# Editing an antibody Fv against Flavobacteriaceae DinB

The target was the damage-inducible protein DinB from Flavobacteriaceae: METTDFFKDAFEYTYHFNQKLIQLFENEKEAIPEKSIQLLNHLINAQQIWNERILGEKPSIAVWEIRSLQTLKHSNQHNYNQSLSILKTIDLSRKIEYKNSTGSSFSNSVQEILFHIINHATYHRAQIATDLKTNGINPINTDYIFYKRK

The starting antibody Fv was: VH: EVQLVESGGGLVQPGGSLRLSCAASGFILSHYAMNWVRQAPGKGLEWVGEISDDFDGGTTHYAESVKGRFTISRDDSKNSLYLQMNSLKTEDTAVYYCARRVLEKYEEGKKAYVLDPWGQGTTVTVSS VL: DIVMTQTPLSLSVTPGQPASISCKSSQSLVEKDGTTDLNWVLQKPGQSPQRLIYEASVLASGVPDRFSGSGSGTDFTLKISRVEAEDVGVYYCMQIYSLLTFGQGTKLEIK

Modelled complex:
Amino acid sequence: METTDFFKDAFEYTYHFNQKLIQLFENEKEAIPEKSIQLLNHLINAQQIWNERILGEKPSIAVWEIRSLQTLKHSNQHNYNQSLSILKTIDLSRKIEYKNSTGSSFSNSVQEILFHIINHATYHRAQIATDLKTNGINPINTDYIFYKRK
Amino acid sequence: EVQLVESGGGLVQPGGSLRLSCAASGFILSHYAMNWVRQAPGKGLEWVGEISDDFDGGTTHYAESVKGRFTISRDDSKNSLYLQMNSLKTEDTAVYYCARRVLEKYEEGKKAYVLDPWGQGTTVTVSS
Amino acid sequence: DIVMTQTPLSLSVTPGQPASISCKSSQSLVEKDGTTDLNWVLQKPGQSPQRLIYEASVLASGVPDRFSGSGSGTDFTLKISRVEAEDVGVYYCMQIYSLLTFGQGTKLEIK
């Protein structure tokens, strides 16, 4: 399997479960704990910011900004399309120089950043699952291997 | 209302140590990059250092004049920022401010970084 | 480090008259998206600094419209169209492009 095919599959997985969580939050409404709302916004905002950094753009949102569920649904779709476009058009070994939230400069390969997006989203989806369960809401199983089973 | 309140200033001898605190209210401190800025008596503002938000890993940077002597940290459970000052010199005498770095929207789709809010300051005097 | 240079360092103005403060940076403060990382900060006597202008020309919330900022790249200007007694203090330009650097400050006094 070529590396780009693996990343494409991983972004499809990430998109899928982000959308399922947005749908769950739409259904449960006010029952969703504040921490879970913050974390869902954060992981979707984070992908947007990392895509912007690869493209040499300044962040268009603050990473902890709270946006409506409708906005998050659109952003998740946009983020997915943008990450796939990056995967198709930019060499994975290319070093991206970017500025962090303090204006300090760092350098990472496109591959490192794309993996971080996937890994970071998975990390925070696990935190959301714990927070939902603690607050009496049945969490979605987001394990990758179960997503791949038929 | 968002607010920052510094504390921990005082009189200390050269070579001594002091820890400043900056308590945040109205926002989650670790969600933002935070700065320490100082002002010596009768002088202008001087940047001391910063700590990035948790998204960027809480990395720190320091002005050359304090590097190796000062350490910035935060405690999420207390929503507080700290400045540990070691090996203090008379030239470290100043009012110390903390300030939050914020991405401010000014038009649809346009944002820019500012420092807001600033704290009221705490005075450090380094004297024999 | 990016060096910020203000002129004048002191300014004495008759009430109701205009004031102008210049700030120069040692390198461009313009980001790839065209935004300019230049702020103006005011410190009134006995107070902590407060934000005044960002993006070189955008007034912070609550700042009167007699204040204006202009400039691009490396050369910036703060203007007060009609100075009032409450405008006394020290004005600092500040770059937020790469870490933070302040100009020396311009002390504004009323004649």

Antibody residues carry H: or L: for the heavy or light chain, target residues have no prefix, and numbering is sequential along each chain. All structures and changes in binding were computed, and none was measured.

In the starting model, CDR-H2 set H:Phe55 against a largely hydrophobic patch formed by the helical residues His42, Ala46, Ile49 and Trp50, together with Val63. On either side, H:Asp54 hydrogen-bonded to Trp64 and H:Asp56 paired with Arg53. CDR-H3 and CDR-L1 met the loop running from Gly56 to Glu65, and both chains made polar contacts with the strands and turn from Lys99 to Ser104.

## H:A33Y/H:F55L/H:R101L

The mutant H:A33Y/H:F55L/H:R101L was predicted to bind about as well as the starting design, which remained the current lead. H:Leu55 kept most of the hydrophobic patch but lost His42, and H:Leu101 gave up the arginine's hydrogen bonds to the backbone of Ser101 and Thr102. Meanwhile H:Tyr33 settled against Asn100 and Ser101, and nearby hydrogen bonds were reshuffled. Gains and losses may have cancelled.

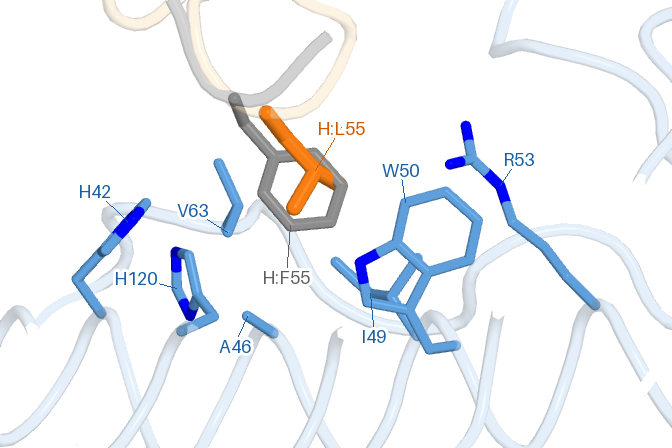
H:F55L, with the old side chain gray, the new one orange, and target residues including His42, Ile49 and Trp50 blue. In every panel, a dashed line is a polar contact in that particular model; the text follows the consensus of the predictions, so the two can differ.

## H:I51H/H:F55Y/L:L99V

Combining H:I51H/H:F55Y/L:L99V gave a far poorer predicted binder, with no reliable placement on the target. H:Ile51 and L:Leu99 had only grazed the turn around Thr102, whereas H:Phe55 had sat in the hydrophobic patch. A patch that accepted leucine might still reject a buried hydroxyl, but the tyrosine was never tested alone.

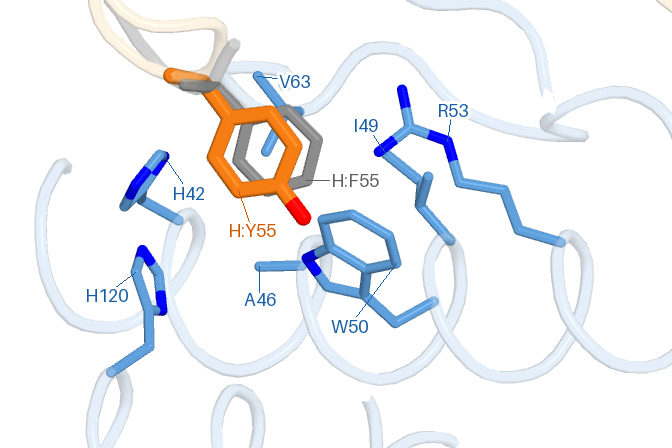
H:F55Y among His42, Ala46, Ile49, Trp50 and Val63.

## H:D56N

H:D56N was predicted to diminish binding sharply. The aspartate had formed a salt bridge with Arg53, touched Asn100 and hydrogen-bonded to both the backbone and side chain of Ser101. The mutant gave no trustworthy complex to inspect, but asparagine is nearly the same size, so the lost charge is the likely cause.

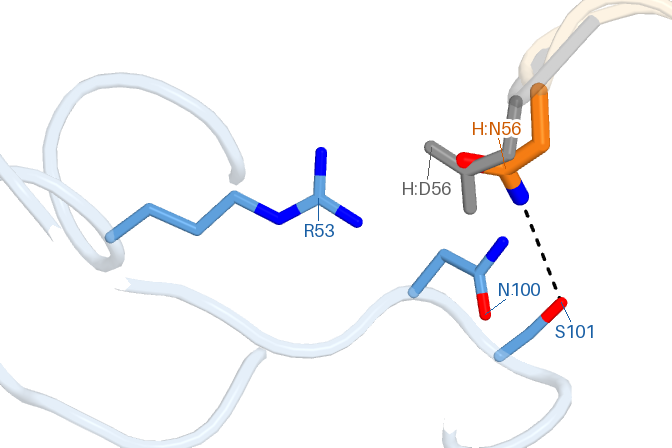
H:D56N beside Arg53, Asn100 and Ser101.

## H:D54W

With H:D54W, the modelled interface deteriorated severely, and the binding geometry became uncertain. H:Asp54 had rested against Trp64 and hydrogen-bonded to it. An indole cannot replace a carboxylate as an acceptor, and its bulk may also have disturbed neighbouring H:Phe55.

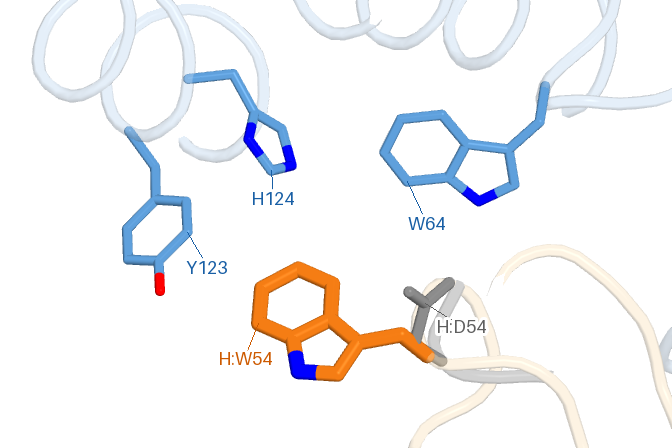
H:D54W with Trp64, Tyr123 and His124.

## L:D33S

The L:D33S mutant was expected to be a weaker binder. In CDR-L1, the aspartate had lain against Lys58, which serine scarcely reached. Heavy-chain hydrogen bonds to Ser101 and the Thr102 backbone also disappeared. An acidic group probably suits the neighbourhood of this lysine better than a short, neutral one.

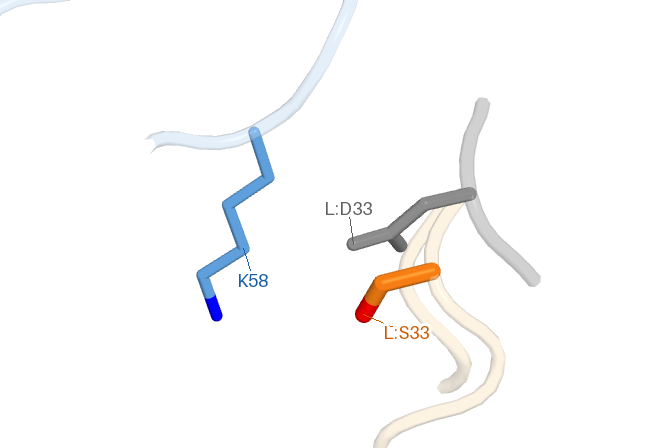
L:D33S next to Lys58.

## H:I28A/H:L103Y/L:K32Y

The combination H:I28A/H:L103Y/L:K32Y was predicted to bind far worse. Beforehand, H:Ile28 had brushed Gln38, H:Leu103 had leaned on Ile61 and Ala62, and L:Lys32 had met Gly56. With edits in three separate loops and no dependable model of the complex, this mutant could not show which was responsible.

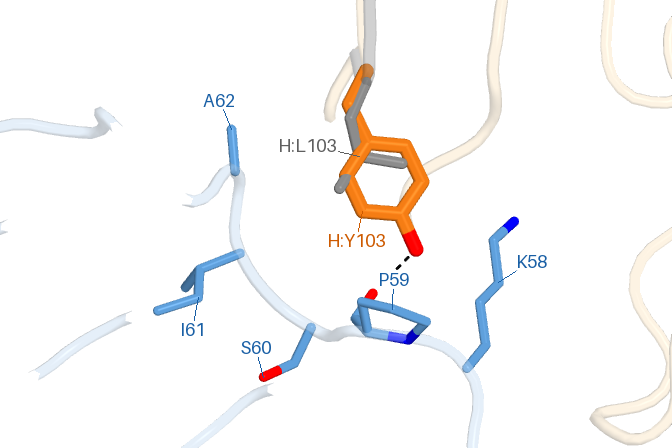
H:L103Y alongside the loop from Lys58 to Ala62.

## H:D54F

H:D54F produced a much poorer predicted binder, for which no convincing arrangement emerged. Like tryptophan, phenylalanine removed the hydrogen-bonding partner of Trp64 and added a large ring. Both results suggest that this position needs a small polar group, despite the aromatic residue opposite.

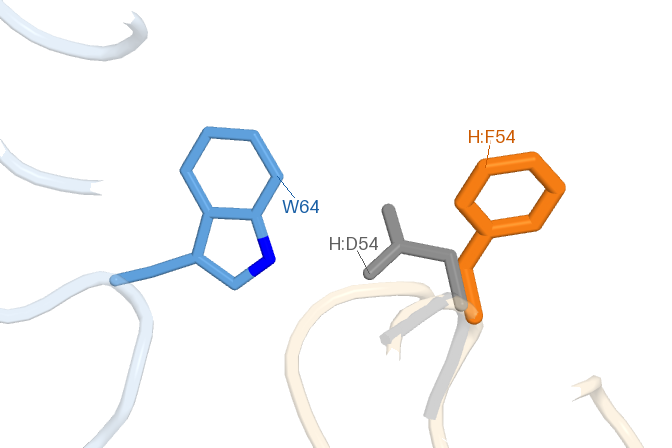
H:D54F opposite Trp64.

## H:D53L

Predicted binding was essentially unchanged by H:D53L, and the edit was not kept. This CDR-H2 aspartate had hydrogen-bonded to Ser101, while leucine only skimmed Val63, Trp64 and Ser101. That bond apparently contributed little.

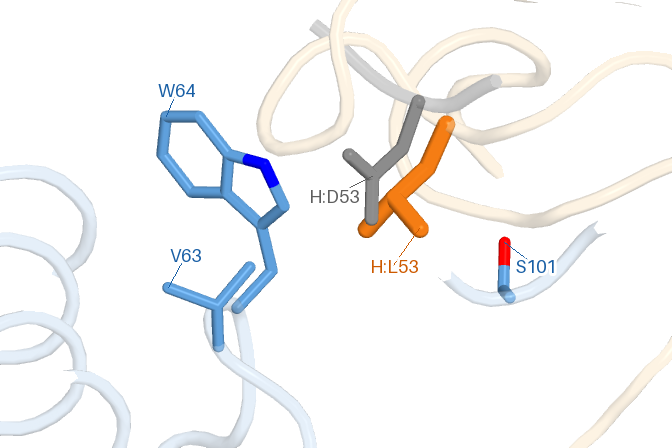
H:D53L near Val63, Trp64 and Ser101.

## H:L103Y

On its own, H:L103Y was predicted to boost binding, and this mutant became the current lead. The CDR-H3 tyrosine retained the leucine's contacts with Ile61 and Ala62, extended to Lys58 and Pro59, and hydrogen-bonded to the Pro59 backbone. Elsewhere, H:Tyr113 gained contact with Ser101 and H:Arg101 lost its bond to the Thr102 backbone.

A ring tipped with a hydroxyl seems well matched to a loop offering both nonpolar surface and free backbone groups. The earlier triple mutant containing this edit therefore probably suffered from its other edits, or from the combination.

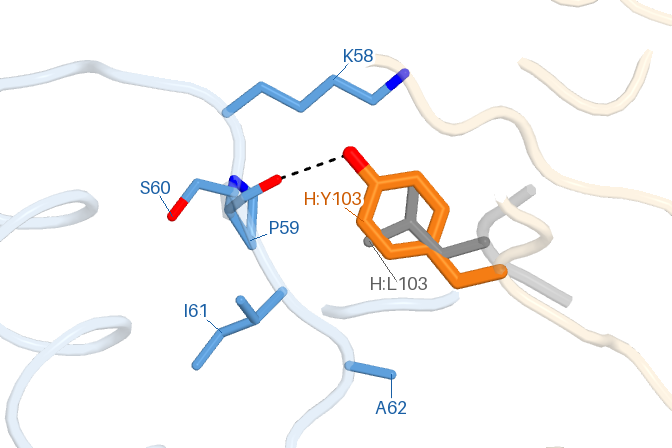
H:L103Y with Lys58, Pro59, Ser60, Ile61 and Ala62.

## H:D53N

Adding H:D53N made no appreciable difference to predicted binding, so the current lead stood. In this background, aspartate and asparagine alike made only glancing contact with Val63 and Ser101, consistent with the position's tolerance of leucine.

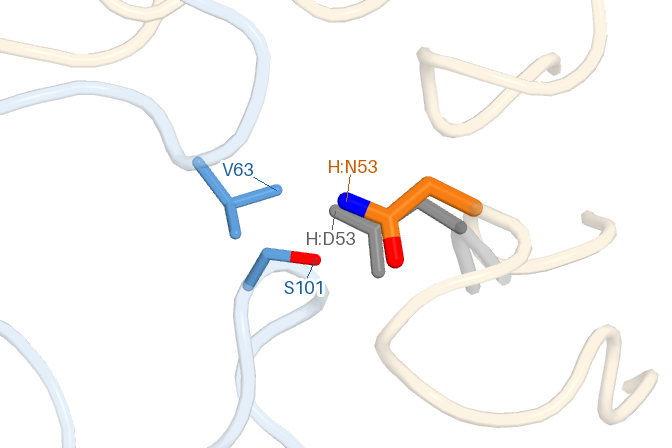
H:D53N near Val63 and Ser101.

## H:K111Y

The modelled interface improved with H:K111Y, which joined H:L103Y in the current lead. The CDR-H3 lysine had touched Ile61 and formed a salt bridge with Glu65. Tyrosine hydrogen-bonded to Glu65 instead and lay across Ser60, Ile61 and Glu65. Surface salt bridges often yield little net energy, so the broader contact plausibly outweighed the lost charge pair.

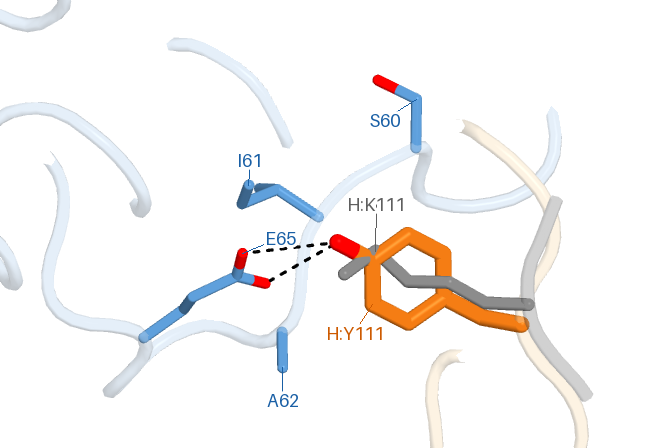
H:K111Y with Ser60, Ile61, Ala62 and Glu65.

## H:H31M

H:H31M was predicted to bind worse than the current lead. Both histidine and methionine rested against Trp64 from CDR-H1, so the contacts do not explain the difference. The flat imidazole may simply fit the indole better than a flexible chain does.

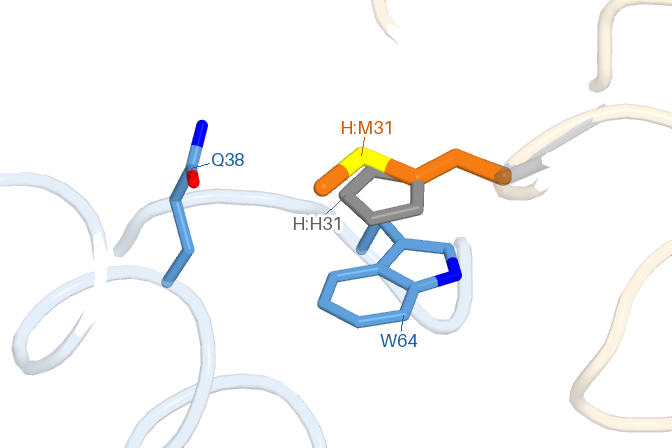
H:H31M with Gln38 and Trp64.

## H:D53N/L:T36N/L:S98N

The mutant H:D53N/L:T36N/L:S98N was expected to be a stronger binder, and all three edits passed into the current lead. H:Asn53 stayed at the margin, and neither L:Thr36 nor L:Asn36 engaged the target consistently. In CDR-L3, L:Asn98 lightly touched Ser104 as well as Thr102 and Gly103. Hydrogen bonds between H:Glu50 and Thr102 and between the L:Tyr97 backbone and Lys99 were lost.

These contacts leave the gain unexplained. H:D53N had been neutral in an earlier background, which points tentatively to the light-chain edits, although neither was isolated.

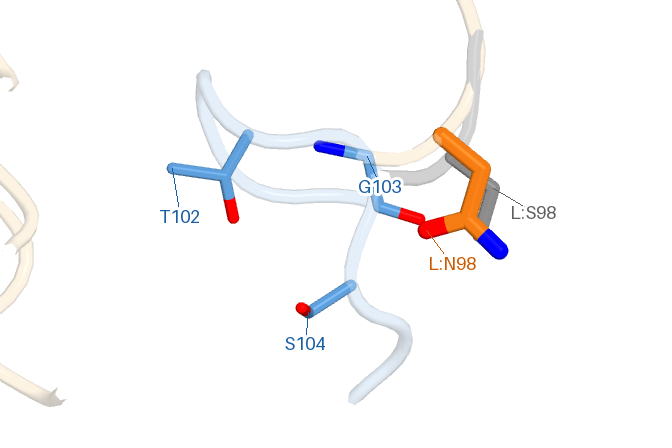
L:S98N beside Thr102, Gly103 and Ser104.

## L:K32R

L:K32R left predicted binding about level and was not adopted. Arginine preserved the CDR-L1 lysine's hydrogen bond to the Gly56 backbone and added some contact with that residue. Either basic side chain seemed adequate as a donor.

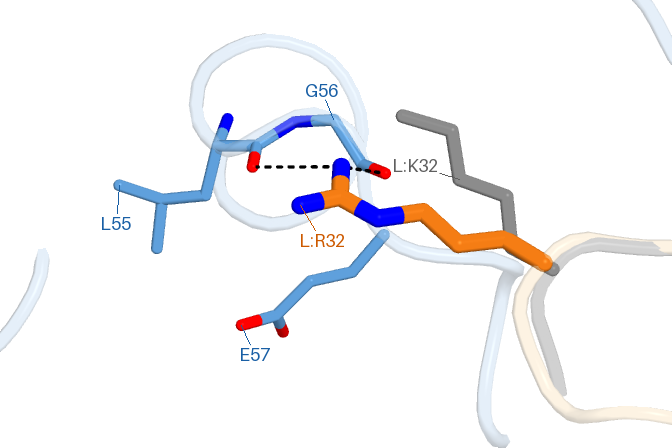
L:K32R next to Leu55, Gly56 and Glu57.

## The resulting design

The best design carried H:D53N/H:L103Y/H:K111Y/L:T36N/L:S98N and was predicted to bind far better than the starting Fv.

Its sequence was: VH: EVQLVESGGGLVQPGGSLRLSCAASGFILSHYAMNWVRQAPGKGLEWVGEISNDFDGGTTHYAESVKGRFTISRDDSKNSLYLQMNSLKTEDTAVYYCARRVYEKYEEGKYAYVLDPWGQGTTVTVSS VL: DIVMTQTPLSLSVTPGQPASISCKSSQSLVEKDGTNDLNWVLQKPGQSPQRLIYEASVLASGVPDRFSGSGSGTDFTLKISRVEAEDVGVYYCMQIYNLLTFGQGTKLEIK

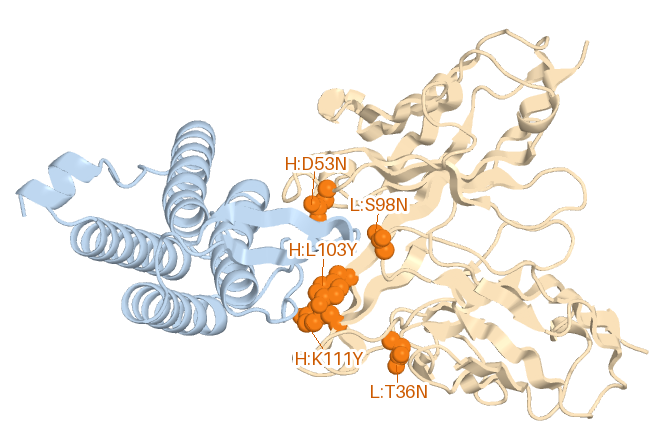
The whole final complex, with DinB pale blue, the Fv pale orange and side chains that differ from the start as orange spheres.

## What DinB wants from a binder

The predictions favored a CDR-H2 with a hydrophobic residue between two acids: H:Asp54 for Trp64, H:Phe55 for the helical patch, and H:Asp56 for Arg53 and Ser101. In CDR-H3 they favored H:Tyr103 and H:Tyr111, which covered the loop from Lys58 to Glu65 while hydrogen-bonding to it. They also preferred histidine to methionine at H:31, against Trp64, and aspartate to serine at L:33, beside Lys58.

Position H:53 was permissive, L:32 accepted lysine or arginine, and the asparagines at L:36 and L:98 were favored only as part of a combination. The clearest things to avoid, by these predictions, were large aromatics at H:54 and neutralizing H:Asp56, while tyrosine at H:55 remained suspect on weaker evidence.